A cysteine at the start of a helix marks this site on a thioredoxin-dependent peroxiredoxin, an enzyme that reduces peroxides. Nearby lie loops and strands bearing basic and aromatic side chains. The binder is an 87-residue minibinder. Every structure and binding outcome here is a prediction, with no affinity measurement behind it.

Target sequence: MSRPSEGEPAPHFELTADDGSPVSNESLAGKRYVLYFYPKDDTPGCTTQACSLRDNFGRVMATGIEVFGVSPDSVKSHVKFREKYGLPYRLLADLGHQVADAFGVWVEKSFAGKTYKGVERSSFIIGPDGRIEHVLARVKPIEHVDLVLEALAS

Starting binder sequence: ESPEELAEEAGLVSMIMGHYDDEYSIYIEDKDEKSLASFRLKFDPENNTYIVSYKRPYARGAFSVEKEIGLQAFENVVKRFIRRNYL

Co-folded model of the target and the binder:
């Protein structure tokens, strides 16, 4: 799948959050939210990104936006990650990378002559009408919160 | 034999990822999602070398390797860990 463009309908998803609740396009209809995709719970870059969001969460919430982190980890893993770092937002379990693939962020990567599949660290801001308002592609962990706030101010 | 194939042979789960453009990591877990080790190959542009680093329950370390053999040296470190501890 290719990454959808701004203005397009967000791909369909229905995932279980770390608190056990279902989260989907349908359940979020009428709301503006961020889906941010990251590779794996409790790893250096992903922890940096999550803690930066936590530490700036007052500024994020002031915009009225909801935040969801998405990774291939289990609900059990997400509970541990959220509790360990005190994350104030929900994490969605994308077992089997299906939603990441639908958003075009389950991609082939290469480094040092080796190719592998992995989650591209990218964020999508989705509006109340279910359309993608902003695509933040290939985000560096420490830059993420500022990029989200900048997109929301535009 | 790749580190991933060796991990599977040993009944382990391996996961490959890169958090930044200049790195490549392998995480080794058991089938219950318990972390057993992690290994990172990171490019050092200042010295034009790779840094291989590892973290295990009671050990961590890092060392530089020449660019030409960096991936091979990294994969050998991961495979040696698996063979010595799980095969």

Each variant is compared with the parent sequence, meaning the best design up to that point.

## Loop position 19: H19K

What is the expected effect of H19K on binding? It is expected to diminish binding greatly, so the parent sequence stays. The binder's H19 hydrogen-bonds to target T43 and R121 and rests against T43 and G45. With lysine, the binder cannot be placed reliably. A plausible reason is that a long, positive side chain is repelled by the target's R121.

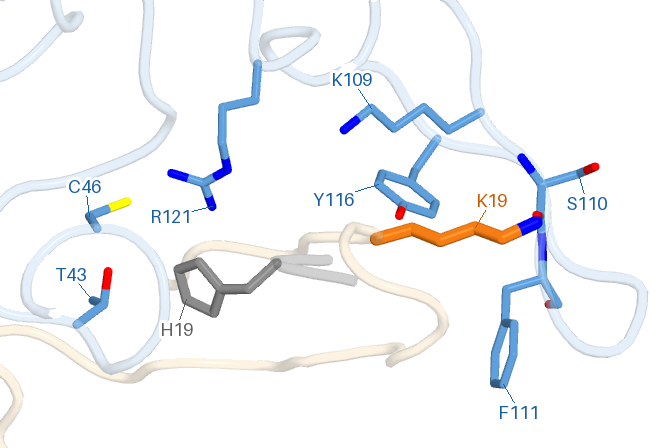
H19K laid onto the parent's pose, with the old side chain in gray, the new one in orange, and target residues including T43, C46 and R121 in blue. Each close-up shows one of several predicted models, with close polar atoms joined by dashes; the description keeps to bonds found in a majority of the models.

## Strand 4: Y50F

Does Y50F make the association less stable? No, predicted stability is about the same, and the mutation is not kept. Either ring at binder position 50 lies against target F111 and A112, which suggests that the tyrosine hydroxyl adds little.

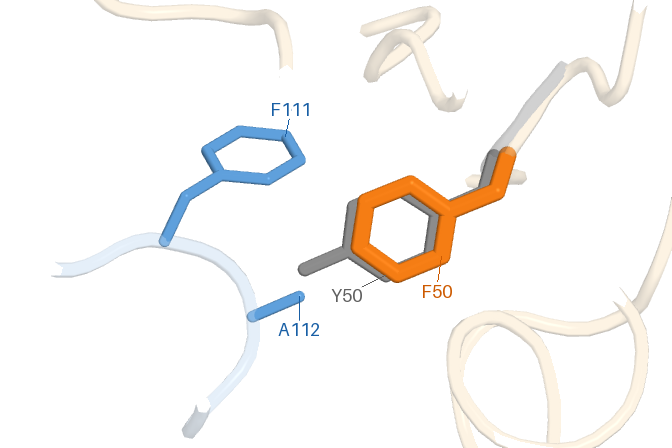
Y50F beside target F111 and A112.

## Loop position 18: G18I

If the G18I variant were built, would it beat the parent sequence? Probably not; it is predicted to fall short, and glycine stays. The binder's G18 only grazes target K109 and Y116, and the isoleucine variant has no dependable modelled arrangement. The loop may lack room for a branched side chain, or need a backbone shape that glycine adopts more easily.

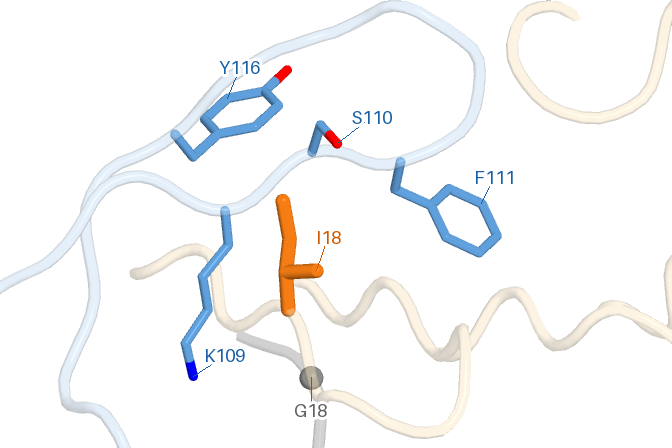
G18I with target K109, S110, F111 and Y116.

## Strand 2: Y24R

Does the Y24R variant lose affinity? Yes, the predicted loss is large, and tyrosine is retained. The binder's Y24 nestles against target F111, K114 and Y116, whereas the arginine variant yields no trustworthy complex. Arginine probably costs both the fit of a ring against this aromatic patch and some repulsion from K114.

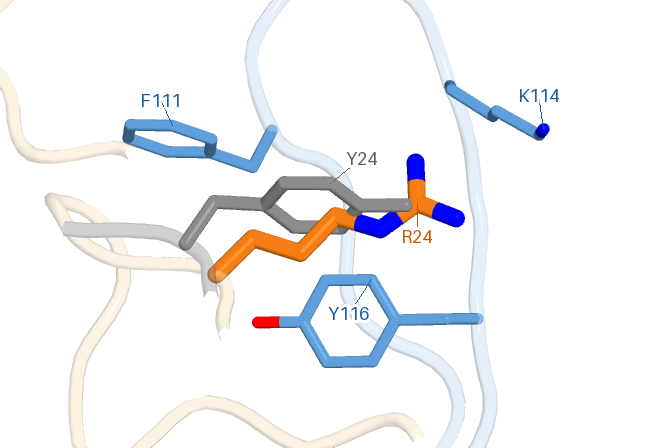
Y24R with target F111, K114 and Y116.

## Strand 2: E23S

Is E23S an upgrade over the parent sequence? No, it is computed to be a sideways move and is set aside. The binder's E23 skims target F111 and Y116, and serine skims only F111. Elsewhere, binder H19 loses its hold on target T43, M17 shifts from target K40 to T43, and Y27 reaches K40, with no evident net effect.

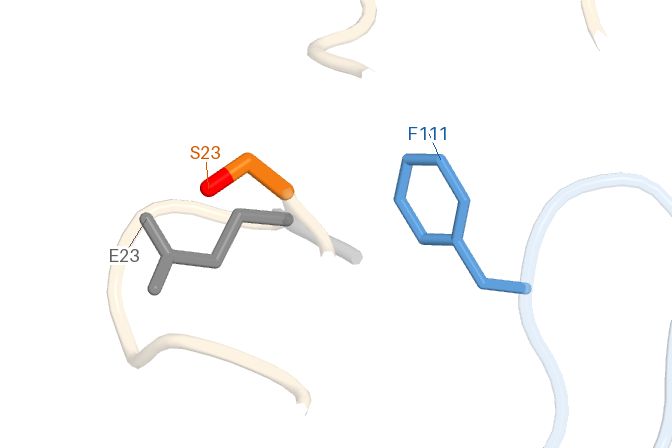
E23S near target F111.

## Strand 2: E23F

What should a large ring at the same position, E23F, do to binding? It is expected to have little effect, so glutamate remains. Phenylalanine also makes only glancing contact with target F111. The surrounding contacts shift much as with serine, and binder Y20 meets target R138. Since acidic, small and aromatic residues fare alike, position 23 appears peripheral.

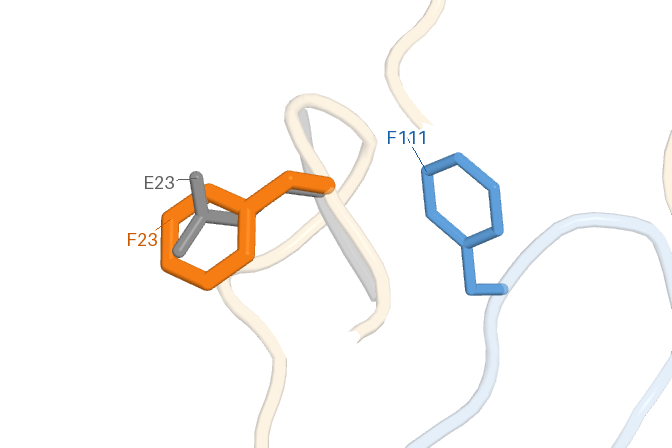
E23F near target F111.

## Loop position 19: H19S

Does H19S destabilize the complex? No, modelled stability is about level, and the parent sequence is unchanged. Like histidine, the binder's serine hydrogen-bonds to target T43. It also bonds to the backbone of target G45 and uses its own backbone to reach R121, while binder Y20 gains contact with target P44 and T48. A small polar residue seems able to stand in for the ring.

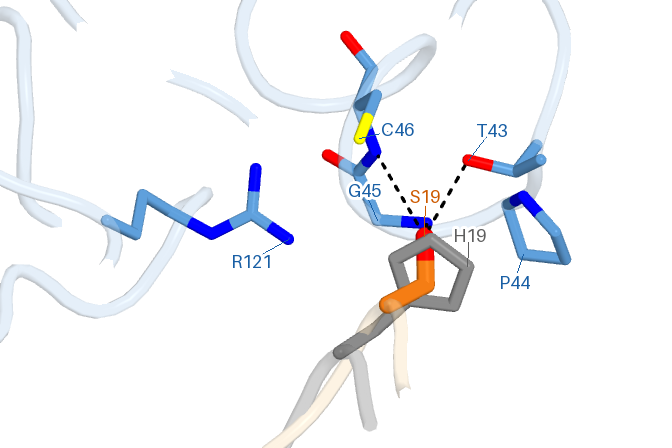
H19S with target T43, P44, G45, C46 and R121.

## Loop position 19: H19D

Would an H19D variant, once built, outdo the parent sequence? Most likely, yes: it is predicted to bind better and becomes the new parent. The binder's aspartate keeps a hydrogen bond to target T43, adds one to the G45 backbone, and holds R121 through a salt bridge and a backbone hydrogen bond.

Target G45 lies at the start of a helix, where exposed backbone NH groups generally welcome a negative charge. With R121 alongside, a preference for anions would explain why aspartate helps, serine is neutral and lysine does so poorly.

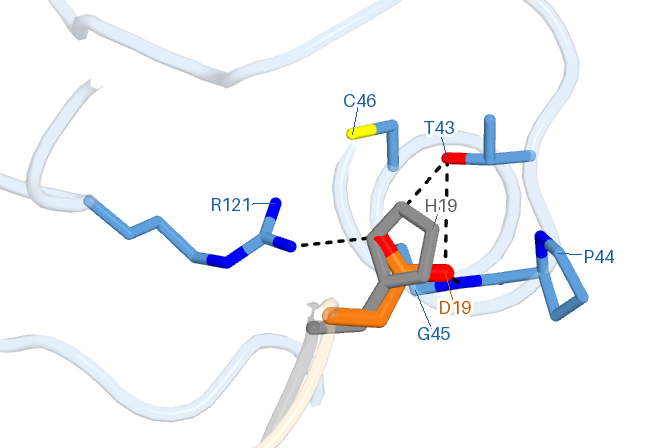
H19D with target T43, P44, G45, C46 and R121.

## Helix 2: E75D

Does E75D cost the binder affinity? No, predicted affinity is preserved, though the mutation is not adopted. Both glutamate and the shorter aspartate form a salt bridge with target K114. The flexible lysine can presumably accommodate either length.

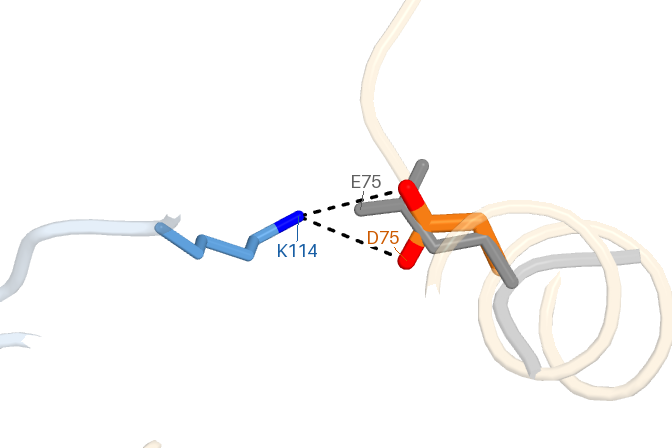
E75D beside target K114.

## Loop position 19: D19W

Is D19W a step up for binding? No, it is a predicted downgrade, and aspartate stays. The binder's tryptophan leans on target P39, T43 and P44, but gives up the hydrogen bonds and the salt bridge to R121. Nonpolar contact apparently cannot replace those polar interactions.

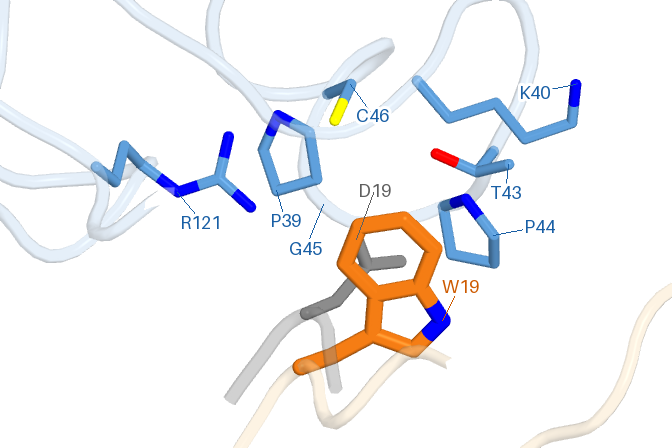
D19W with target residues including P39, T43, P44 and R121.

## Strand 2: Y24E

How is Y24E expected to affect binding? It is expected to weaken it, so tyrosine remains. The binder's glutamate still touches target F111 and Y116, but loses K114 despite their opposite charges. Binder D19 also loses hydrogen bonds to target T43 and R121, and binder E33 comes close to the like charge of target D73. With both arginine and glutamate falling short, the aromatic surface is probably what counts at position 24.

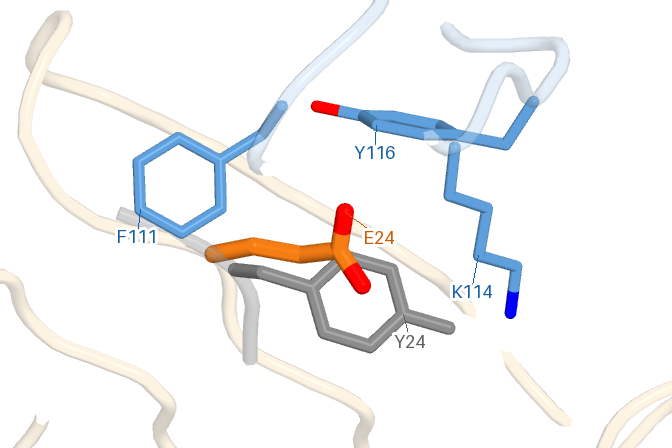
Y24E with target F111, K114 and Y116.

## Strand 1: M15L

Is the association less stable with M15L? No, computed stability hardly changes, and methionine is kept. Leucine at binder position 15 lies against target K40 just as methionine does, so either seems adequate there. Nearby, binder G18 gains a backbone hydrogen bond to target K109, while D19 loses its backbone bond to target R121.

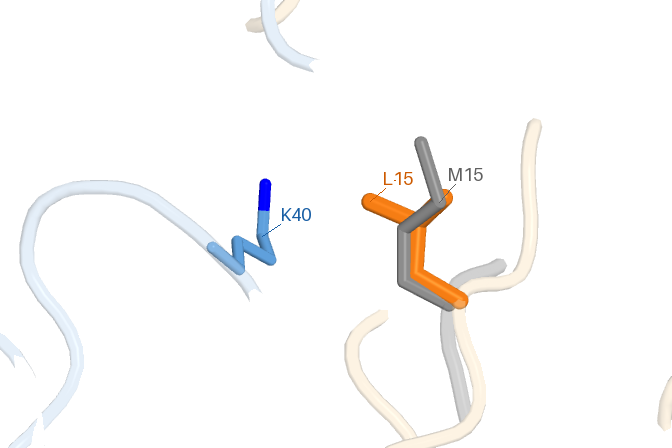
M15L beside target K40.

## Strand 3: L41K

Assuming the L41K variant were made, would it bind better than the parent sequence? Probably not; it is predicted to fall far short and is dropped. The binder's L41 presses against target F111, and with lysine no reliable placement emerges. The likely cost is putting a charge against a nonpolar ring, where water has limited access.

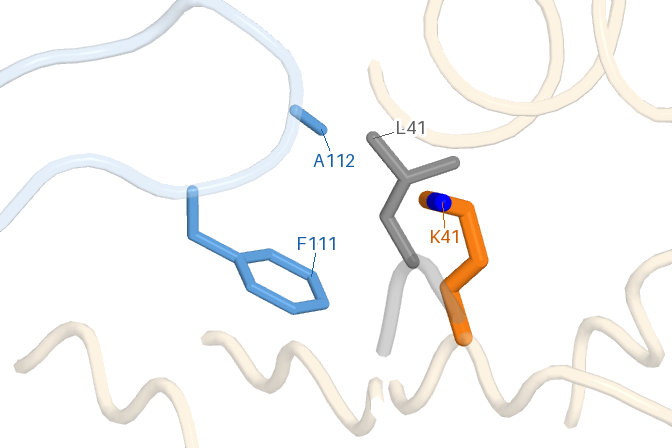
L41K with target F111 and A112.

## Loop position 32: D32I

Does the D32I variant give up affinity? No, affinity is predicted to hold level, and the parent sequence stands. The binder's D32 lies at the fringe of target K76 and K80. Isoleucine makes a hydrogen bond to K76, but through its backbone, which suggests that the side chain matters little here.

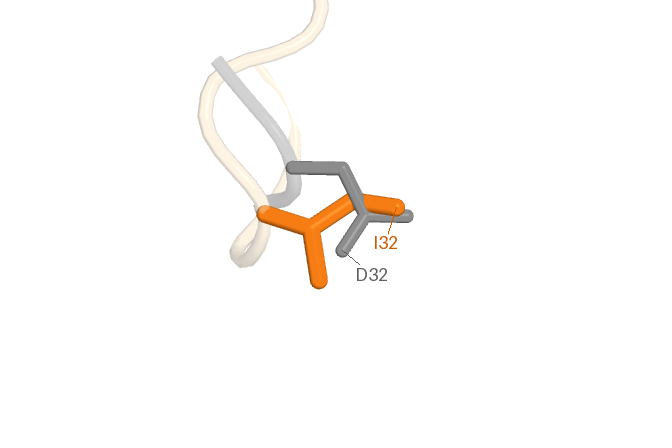
D32I, with no target residue close enough to be drawn.

## Strand 1: M17I

Does M17I improve on the parent sequence? Yes, it is a predicted upgrade and is carried forward alongside H19D. The binder's M17 contacts target P39, K40 and T43, and isoleucine keeps P39 and K40. Binder G18 gains a backbone hydrogen bond to target K109, while D19 loses some of its contact with target T43, G45 and R121. Isoleucine's branched shape suits a strand and may steady this one, but the contacts alone do not explain the gain.

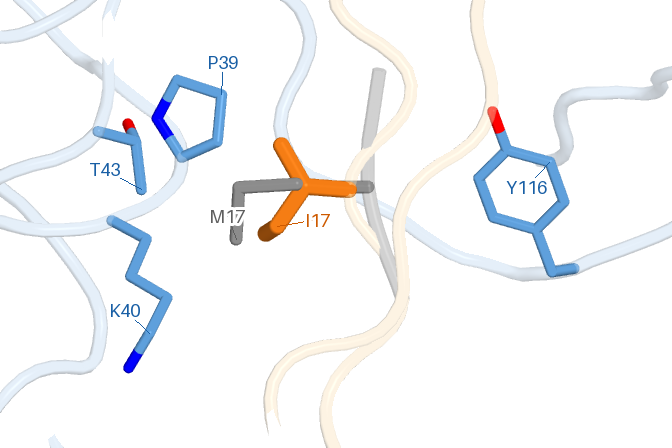
M17I with target P39, K40, T43 and Y116.

## Helix 2: L71M

What change in binding should follow from L71M? Essentially none is expected, so leucine stays. The binder's L71 sits against target A112 and K114, and methionine extends that contact to F111. Touching more of the target does not necessarily improve the prediction.

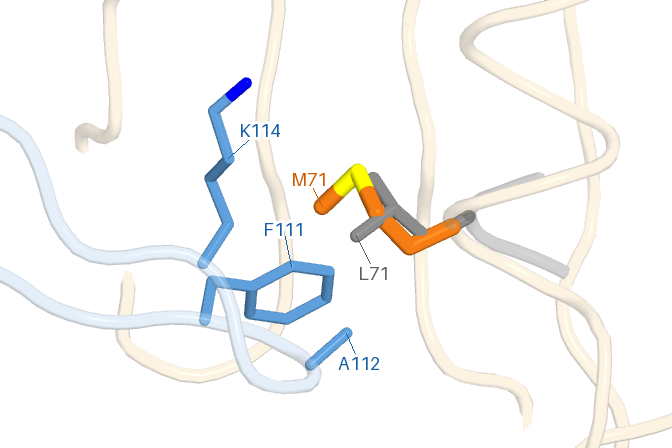
L71M with target F111, A112 and K114.

## Strand 3: F43D

Does F43D loosen the association? No, the complex is predicted to become far more stable, and this variant becomes the parent sequence. The binder's F43 touches target F111 in the starting design but has no consistent target contact by this stage. Aspartate does rest against F111. Meanwhile, binder D19 regains its hydrogen bond to target T43 and its packing against G45, and bonds to the backbone of C46.

An acid is an unlikely partner for a phenyl ring, so the local contact hardly explains so large a gain. Better seating of the binder's loop, or attraction to this lysine-rich part of the target, may contribute.

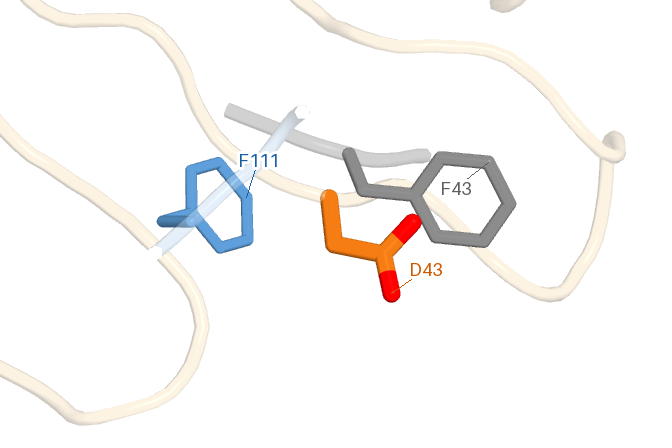
F43D beside target F111.

## Strand 1: M15H

Would a binder carrying M15H beat the parent sequence? Probably not; the two are predicted to be even, and methionine remains. Histidine lies against target K40, as methionine and leucine do, so this contact appears to tolerate quite different side chains.

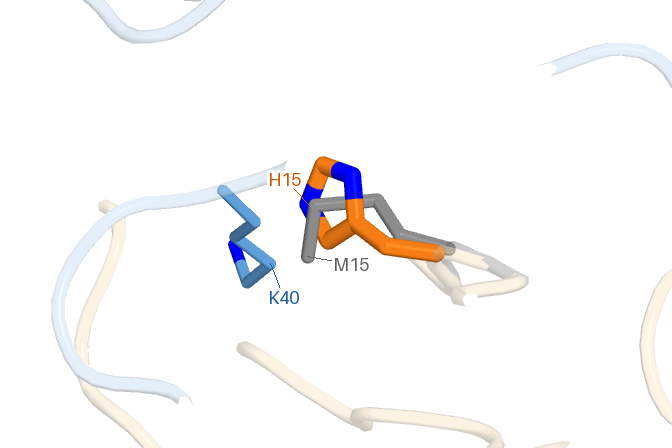
M15H beside target K40.

## The design and its interface

The best design carries M17I, H19D and F43D. It is predicted to bind far better than the start, with a confidently modelled interface.

Final binder sequence: ESPEELAEEAGLVSMIIGDYDDEYSIYIEDKDEKSLASFRLKDDPENNTYIVSYKRPYARGAFSVEKEIGLQAFENVVKRFIRRNYL

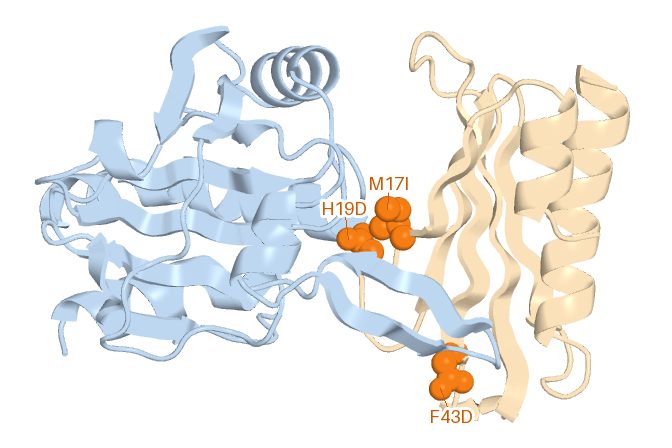
The whole final complex, with the target in pale blue, the binder in pale orange and the side chains that differ from the start as orange spheres.

Near the target's cysteine, the predictions favor a short acid at binder position 19, where aspartate meets target T43, R121 and the backbone of G45 and C46. They favor glycine at position 18, whose backbone bonds to target K109, and isoleucine over methionine at 17, against target K40.

Around target F111, K114 and Y116, they favor tyrosine at binder position 24 and the nonpolar leucine at 41, with aspartate preferred to phenylalanine at 43. Either tyrosine or phenylalanine serves at 50, leucine or methionine at 71, and either acid at 75. Binder E4 and E29 form modelled salt bridges to target K114 and K40, respectively, though no variant tests them. Positions 15, 23 and 32 tolerate the substitutions tried.

Above all, the predictions favor keeping positive side chains out of binder positions 19, 24 and 41. They also argue against a bulky residue at 18, tryptophan at 19 and an acid in place of the ring at 24.